The surface this nanobody covered on its target, a B3/B4 tRNA-binding domain-containing protein from Streptomyces, was a patch of helix and strand residues together with several loops. All the structures and binding outcomes below came from computation, and none was measured.

Target sequence: MTQPGVGPSVPTLLGRQPRPPAHTGFDRLAVVVAAPDMKRLELAVDDRRGKLAEAAEYARENAKCYSDWFTRNGHASPLAGQLRAVADGRPLRGPAPVRALLHCELSHGVLMGVQDFDAVRGPVRVEYAAAGDEFAGFRSTVTCGAGEPVLRDDAGIFASVFQGPDARTGITRDTERLLFLVFDAPGLSPERFEAAVHDVSALLDEAGGAPRAERVDLA

Starting nanobody: QVQLQESGGGLVQAGGSLRLSCAASGSTDRIDATGWYRQAPGKEREQVAGITRGGSTNYADSVKGRFTISRDNDTVYLQMNSLKPEDTAVYYCAAFFIYGDNPWALFPYWGQGTQVTVSS

The two are predicted to dock like this:
């Protein structure tokens, strides 16, 4: 597998994106690419374990933007259920990159993803599906609705914002470089979106990851 | 953590059968889906078949009617009948976890692979 270009002249995000549909679209995508030490990442996440209780009301406020957006498009946002589980005392589970993802998104109520940067082929594009567009999900073919926001690379659609990513780009035990995705829902303030992106970067930097962030305005 | 061990690969004549096994060990109680994937030299890894925790199955078009995925406890099987030279590949088992009921919090665990070679 050929690594995507990572030099200073090759961006992770395309600079121009199609105009988003009013019904399905969203305002901004950020990515953060980093190569953290996974043991340091684990410790950095564990050191923040008290923040989720402190952030609970703030995160619930922000998560409503995602619930509204997903619901009007026939989907359920995962954030509300996750925030309830954390409020009930359920610990974050999973390998360090998954726990880092969950910590950051639940601290802010902002939808995020984490993929294997080296599995993504070329720059990431936000596109809007035609009804019936498909991609290979991790357990079955995912079928997209009209206007559904998707992420595409040079190999094809690798994720639906509403339905999650494919298996091809998923992180594994061998993943060295992480690609965090941060999705800005309609109605979320720019300041709250940026706070989430900064927190992802700070966590990854503490883990020695040398994070690099990019943003694209979609609206 | 989950460890996956594939077995059952080998050399077989066209028209023959093989049964692959994927034995999972470790923290297996929360696997959300298990799948078989294959990769021929110079080709992309592709899904062959999948089975969810609830028992729903799916197959690639190229293997429908010939391959059957099944599960018994922590072992997932792929019965491969009517094998063709085009089925020659390394076959990988993958177990998928979804954390927090969030599809974006996905982690696949992959096996090391088992070679299947179908001769003419």
């Amino acid at each position: 597998m050929t690594q995507p270009g990572v030099g200073p002249s090759v961006p992770t995000l395309l600079g121009r994106q199609p105009r988003p549909p009013a019904h399905t679209g969203f305002d901004r995508l950020a990515v953060v690419v980093a190569a953290p030490d996974m043991k340091r990442l684990e410790l950095a996440v564990d050191d923040r374990r008290g923040k989720l209780a402190e952030a609970a009301e703030y995160a619930r406020e922000n998560a409503k933007c995602y619930s509204d957006w997903f619901t009007r498009n026939g989907h359920a946002s995962p954030l509300a259920g996750q925030l309830r589980a954390v409020a009930d005392g359920r610990p974050l589970r999973g390998p360090a990159p998954v726990r880092a993802l969950l910590h950051c998104e639940l601290s802010h109520g902002v939808l995020m993803g984490v993929q294997d940067f080296d599995a993504v082929r070329g720059p990431v594009r936000v596109e809007y599906a035609a009804a019936g567009d498909e991609f290979a999900g991790f357990r079955s073919t995912v079928t997209c609705g009209a206007g559904e926001p998707v992420l595409r690379d040079d190999a094809g659609i690798f994720a639906s914002v509403f339905q999650g990513p494919d298996a091809r780009t998923g992180i594994t035990r061998d993943t060295e470089r992480l690609l965090f995705l941060v999705f800005d829902a309609p109605g979320l303030s720019p300041e709250r979106f940026e706070a989430a992106v900064h927190d992802v970067s700070a966590l990854l930097d503490e883990a020695g990851g040398a994070p690099r962030a990019e943003r694209v305005d979609l609206a | 953590q989950v460890q996956l061990q594939e077995s059952g690969g080998g050399l077989v004549q066209a028209g023959g059968s093989l049964r692959l096994s994927c034995a999972a060990s470790g923290s297996t109680d929360r696997i959300d889906a298990t799948g078989w994937y294959r990769q021929a030299p110079g080709k992309e890894r592709e899904q062959v078949a999948g089975i969810t925790r609830g028992g729903s199955t799916n197959y690639a078009d190229s293997v429908k009617g010939r391959f059957t995925i099944s599960r018994d406890n922590d072992t997932v099987y792929l019965q491969m009948n009517s094998l063709k030279p085009e089925d020659t590949a390394v076959y990988y088992c993958a177990a998928f976890f979804i954390y927090g009921d969030n599809p974006w919090a996905l982690f696949p665990y992959w096996g090391q692979g088992t070679q299947v070679t179908v001769s003419s």

Residues are numbered sequentially along each chain, with no antibody scheme. Each design was built on the best one so far, the incumbent, and compared with it.

## Design 1: Y99P+A105P

The predicted effect of Y99P+A105P, both in CDR3, was that binding got much weaker. The binder's Tyr99 had rested against target Arg93, Gly94, Pro95 and Val98, and its Ala105 against target Leu102. The variant could not be placed reliably, so its contacts were unknown. Proline restricts the backbone and lacks an amide hydrogen, so either edit may have distorted the loop.

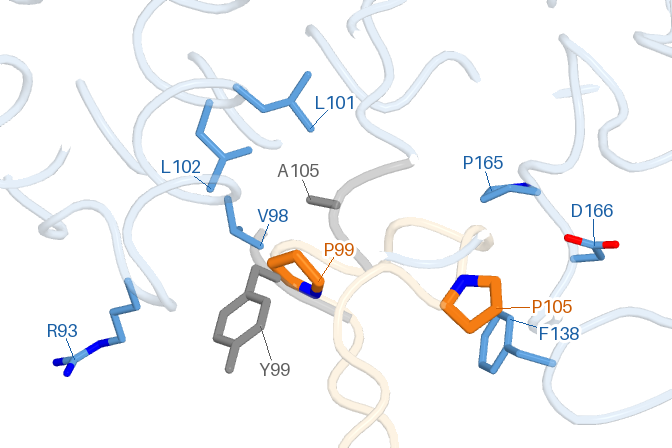
Y99P+A105P laid onto the earlier pose near target Arg93, Val98 and Leu102, with old side chains gray, new ones orange and target residues blue. In every panel, a dashed line is a polar contact in that particular model; the text follows the consensus of the predictions, so the two can differ.

## Design 2: F107M+P108Y

Following F107M+P108Y in CDR3, the complex was predicted to be less stable. Methionine kept the phenylalanine's contacts with target Pro95 and Ile171 to Arg173 but lost Val98. Where proline had touched target Ile171, tyrosine hydrogen-bonded to the backbone of Asp166, Ala167 and Ile171. The binder's Phe96 and Tyr99 also lost some packing, and the losses perhaps outweighed the new bonds.

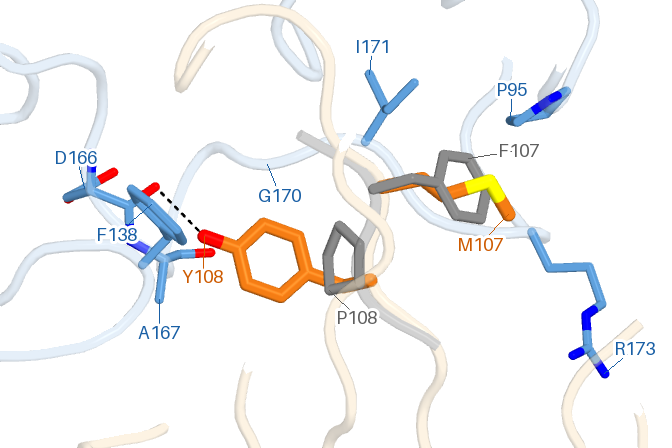
F107M+P108Y beside target Pro95, Asp166, Ala167 and Ile171.

## Design 3: W104Y

W104Y yielded a much looser binder in the prediction. This CDR3 tryptophan had filled a largely hydrophobic target pocket and hydrogen-bonded to the backbone of Val161. Tyrosine bonded to the backbone of target Ser160 instead and lost Leu111, Val161 and Leu181. The binder's Phe96, Ile98 and Tyr99 each shed packing too, suggesting that the smaller ring seated this version of the loop poorly.

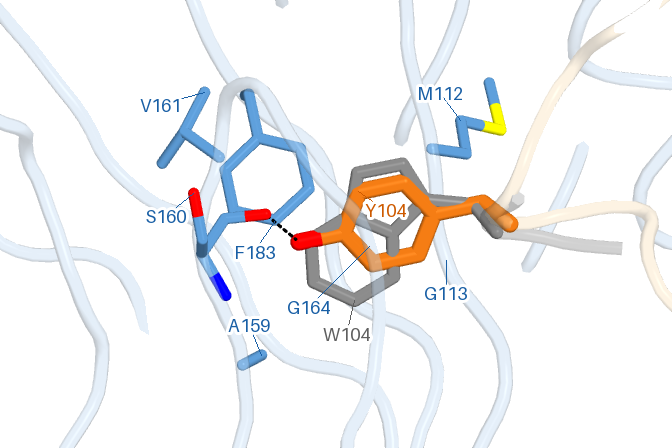
W104Y among target Met112, Ser160, Val161 and Phe183.

## Design 4: I98L+P108R

With I98L+P108R in CDR3, predicted affinity increased, and this design became the incumbent. Leucine lay against target Phe138 as isoleucine had. Arginine hydrogen-bonded to the backbone of target Ala167 and Arg168, while its main chain paired with that of Ile171. The binder's Asp32 also gained a salt bridge to target Arg139. Replacing proline frees a backbone amide, which plausibly helped, though neither edit was tested alone.

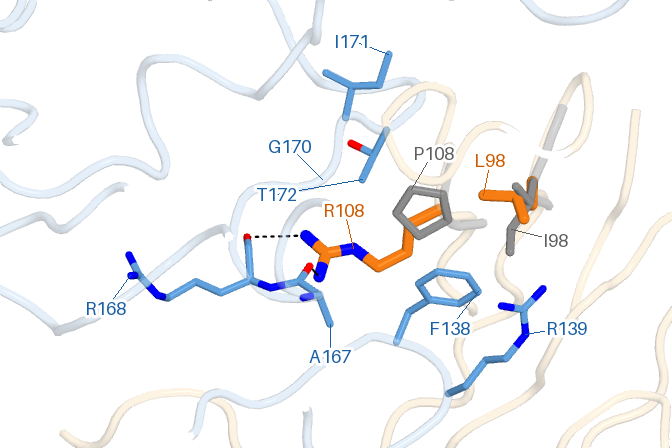
I98L+P108R with target Phe138, Ala167, Arg168 and Ile171.

## Design 5: W104S+A105W

The W104S+A105W variant showed far poorer predicted binding. No trustworthy pose emerged, leaving only the old contacts to reason from. Serine could hardly have filled the pocket that held the binder's Trp104, and tryptophan may have been too large where alanine had met target Leu102.

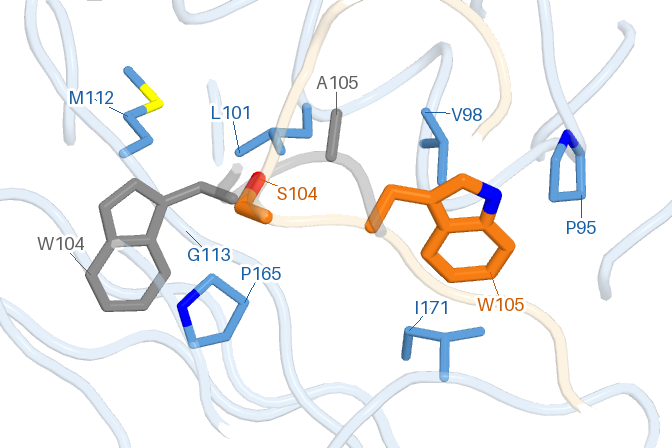
W104S+A105W near target Val98, Leu101, Met112 and Pro165.

## Design 6: F107I+Y109R

In this binder, F107I+Y109R was predicted to reduce binding. Isoleucine held on to target Pro95, Val98 and Ile171 but lost Thr172 and Arg173. At the end of CDR3, Tyr109 had leaned on target Arg173, and arginine put a second positive charge there. Repulsion and lost packing could both have contributed.

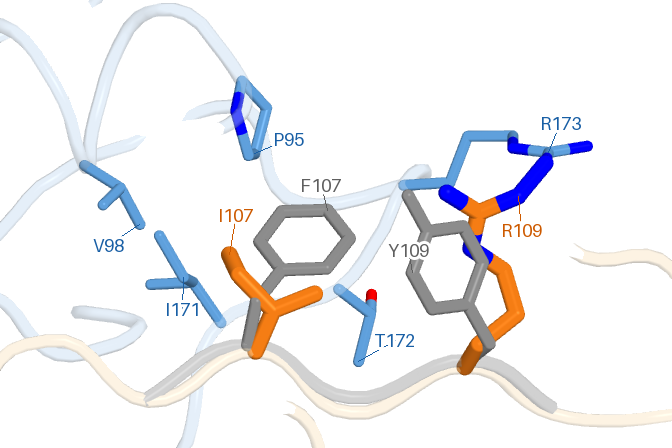
F107I+Y109R beside target Pro95, Ile171 and Arg173.

## Design 7: A105K+F107L

The predicted effect of A105K+F107L was that binding got much weaker. Lysine reached beyond target Leu102 to form a salt bridge with Glu105 and a hydrogen bond to the Met112 backbone. However, the pose shifted: leucine left the target's Ile171 loop for Arg93 and Gly94, and the binder's Asp32 and Asn58 lost their links to target Arg139. Making room for lysine may have cost more than its salt bridge returned.

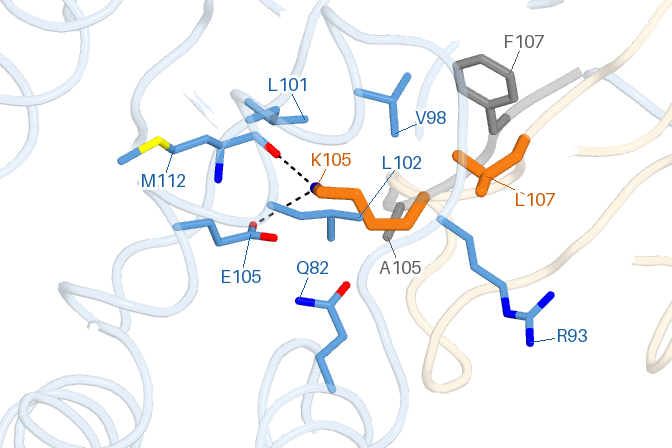
A105K+F107L near target Arg93, Leu102 and Glu105, with the old binder laid onto the new pose.

## Design 8: W104Y+R108A

Following W104Y+R108A, the modelled complex was more stable, and both edits were carried forward. Tyrosine again gave up target Leu111, Val161 and Leu181 and bonded to the Ser160 backbone, this time also touching Gln115. Alanine lost arginine's bonds to target Ala167 and Arg168 but kept the main-chain bond to Ile171. The binder's framework Tyr37 gained contacts with target Gly137 and Ala167.

W104Y alone had fared badly in design 3, so its effect may depend on binder positions 98 and 108, or R108A may have outweighed it. The contacts did not settle this.

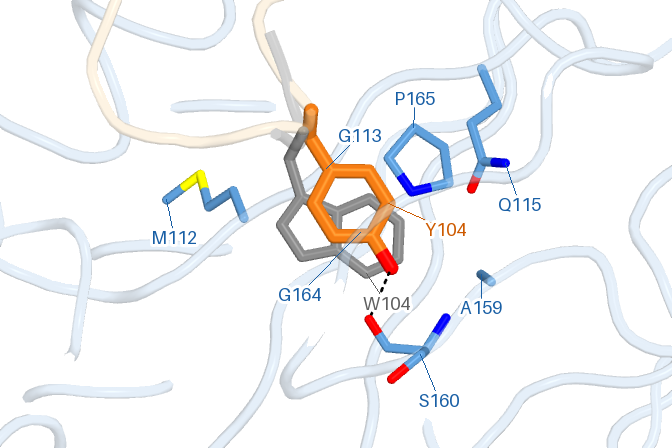
W104Y among target Gln115, Ala159, Ser160 and Pro165.

## Design 9: L106P

L106P, applied to CDR3, was predicted to yield a looser binder. Proline kept leucine's contact with target Phe138 and added Pro165. Nearby, however, the binder's Asn102 lost target Pro78 and its Pro103 lost target Gly164, hinting that a stiffer backbone displaced neighbouring residues.

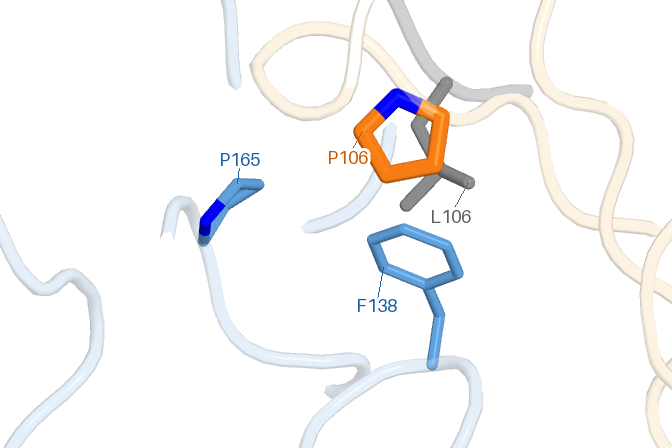
L106P with target Phe138 and Pro165.

## Design 10: F107L

With F107L, computed affinity increased, making this the new incumbent. Leucine retained target Pro95, Ile171 and Thr172 while dropping Val98 and Arg173, and the binder's framework Gln47 gained target Ala136. The smaller side chain may have let the binder settle better, although the contacts offered no clear explanation. The result also cast suspicion on A105K in design 7, albeit in a different background.

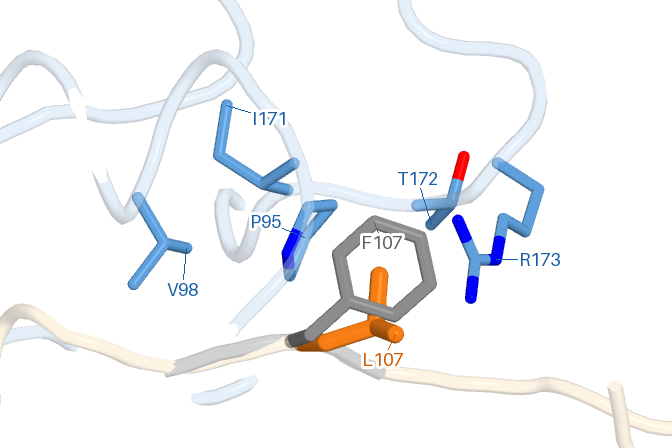
F107L beside target Pro95, Val98, Ile171 and Thr172.

## Design 11: D101S

The D101S variant showed essentially unchanged predicted binding, and the incumbent stayed. At this CDR3 position, both residues touched target Pro78 and hydrogen-bonded through their backbone to Gln82. Serine added a bond to the backbone of target Pro78 and packing on Gln82, to no evident benefit. The negative charge seemed dispensable.

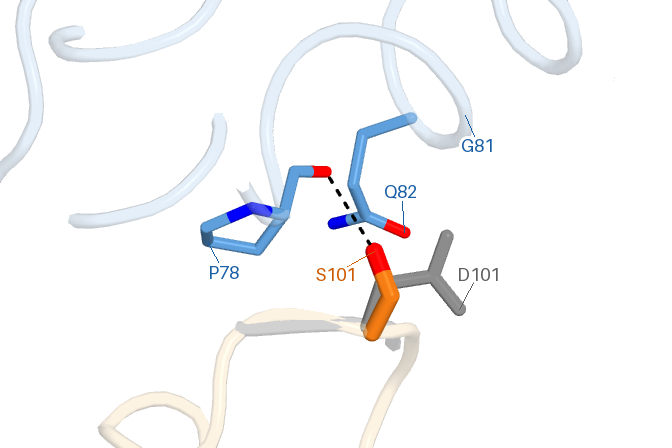
D101S next to target Pro78, Gly81 and Gln82.

## Design 12: G50T+A105I

In this binder, G50T+A105I sharply reduced modelled binding. In CDR2, glycine had only grazed target Arg139, whereas threonine bonded to its backbone. Isoleucine extended alanine's contact with target Leu102 to Val98 and Leu101. Meanwhile, the binder's Tyr37 and Gln47 lost hydrogen bonds to target Gly137 and Thr141, respectively. Added bulk at either site may have nudged the framework out of place.

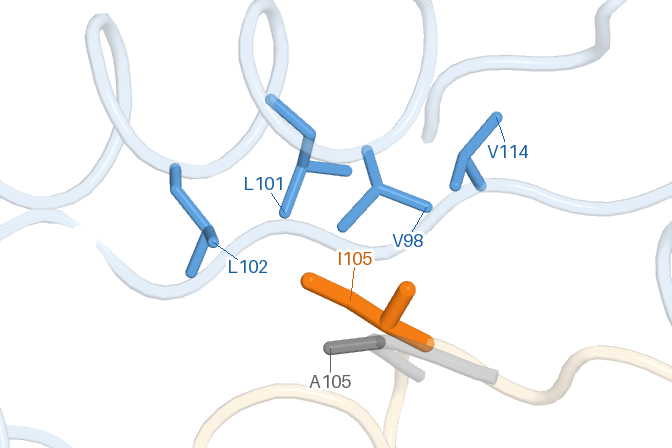
A105I near target Val98, Leu101, Leu102 and Val114.

## Design 13: N102H+Y109L

The expected effect of N102H+Y109L in CDR3 was that binding got weaker. Histidine preserved asparagine's hydrogen bonds to target Glu105 and Met112 and added packing on Gln82 and Leu102, but the binder's neighbouring Asp101 lost its contacts. Leucine still touched target Arg173 but could not supply tyrosine's hydrogen bond. Either loss might have mattered.

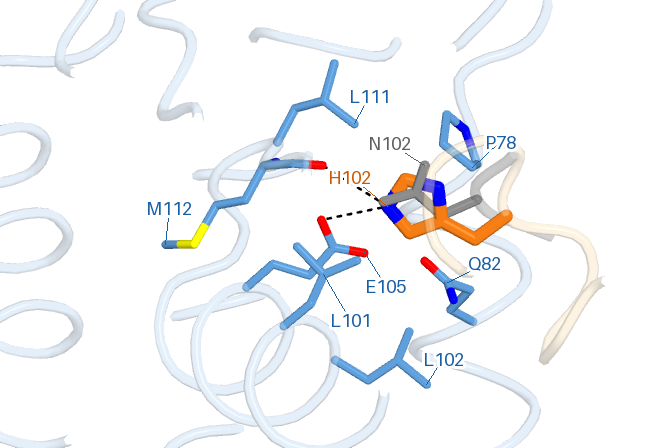
N102H among target Pro78, Gln82, Glu105 and Met112.

## Design 14: L98R+A105V

Following L98R+A105V, the complex was predicted to be far less stable. Leucine had only brushed target Phe138 and Arg139; arginine pressed against the former but brought its positive charge close to the latter. Valine, like isoleucine earlier, added contacts with target Val98 and Leu101. Repulsion and crowding were both plausible causes.

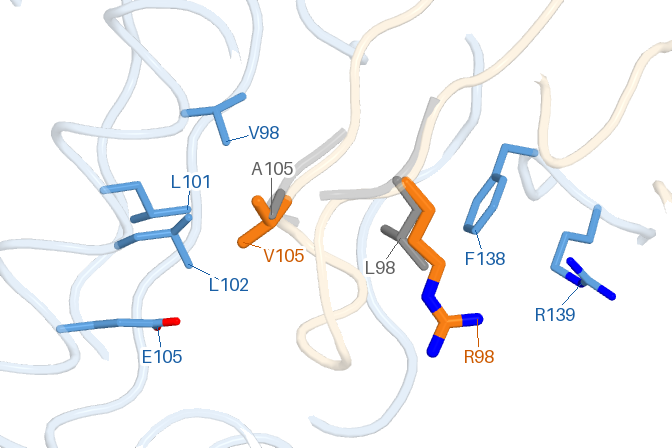
L98R+A105V with target Val98, Leu102, Phe138 and Arg139.

## Design 15: L107W

L107W yielded a looser binder in the model. Tryptophan kept target Pro95 and Ile171, gained Gly94 and Val98, and lost Thr172. The binder's Tyr37 lost its bond to target Gly137, and its Gln47 came away from target Ala136 and Ser140. The large ring may have gained local packing at the framework's expense.

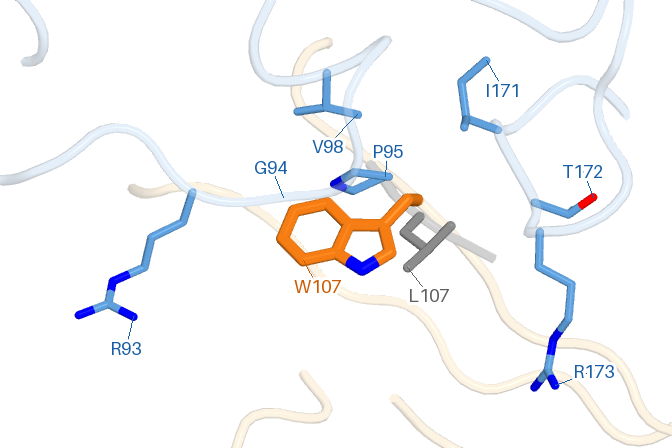
L107W beside target Gly94, Pro95, Val98 and Ile171.

## The overall result

Design 10 was the best, with far better predicted binding than the starting nanobody. Its net edits were I98L+W104Y+F107L+P108A.

Final sequence: QVQLQESGGGLVQAGGSLRLSCAASGSTDRIDATGWYRQAPGKEREQVAGITRGGSTNYADSVKGRFTISRDNDTVYLQMNSLKPEDTAVYYCAAFFLYGDNPYALLAYWGQGTQVTVSS

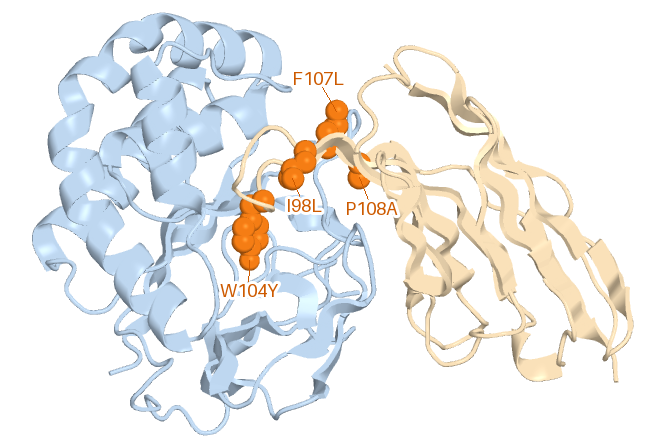
The whole final complex, with the target pale blue, the binder pale orange and the side chains changed from the start as orange spheres.

## What this target wants

The predictions favored an interface carried by CDR3, supported by the binder's Tyr37, Gln47 and Asn58 along the target's Phe138 loop. At binder position 104, an aromatic ring filled the pocket, with the choice of tryptophan or tyrosine apparently depending on context. Leucine suited position 107 better than phenylalanine or tryptophan. At 108, alanine sufficed for a main-chain bond to target Ile171, and tyrosine at 109 offered both packing and a hydrogen bond to target Arg173. Binder position 101 accepted aspartate or serine.

The predictions also favored keeping a small alanine at binder position 105: every design that replaced it did far worse, though each carried a second edit. They disfavored proline at 106 and, on the evidence of paired edits, proline at 99 and arginine at 98 or 109, where it faced the target's own arginines.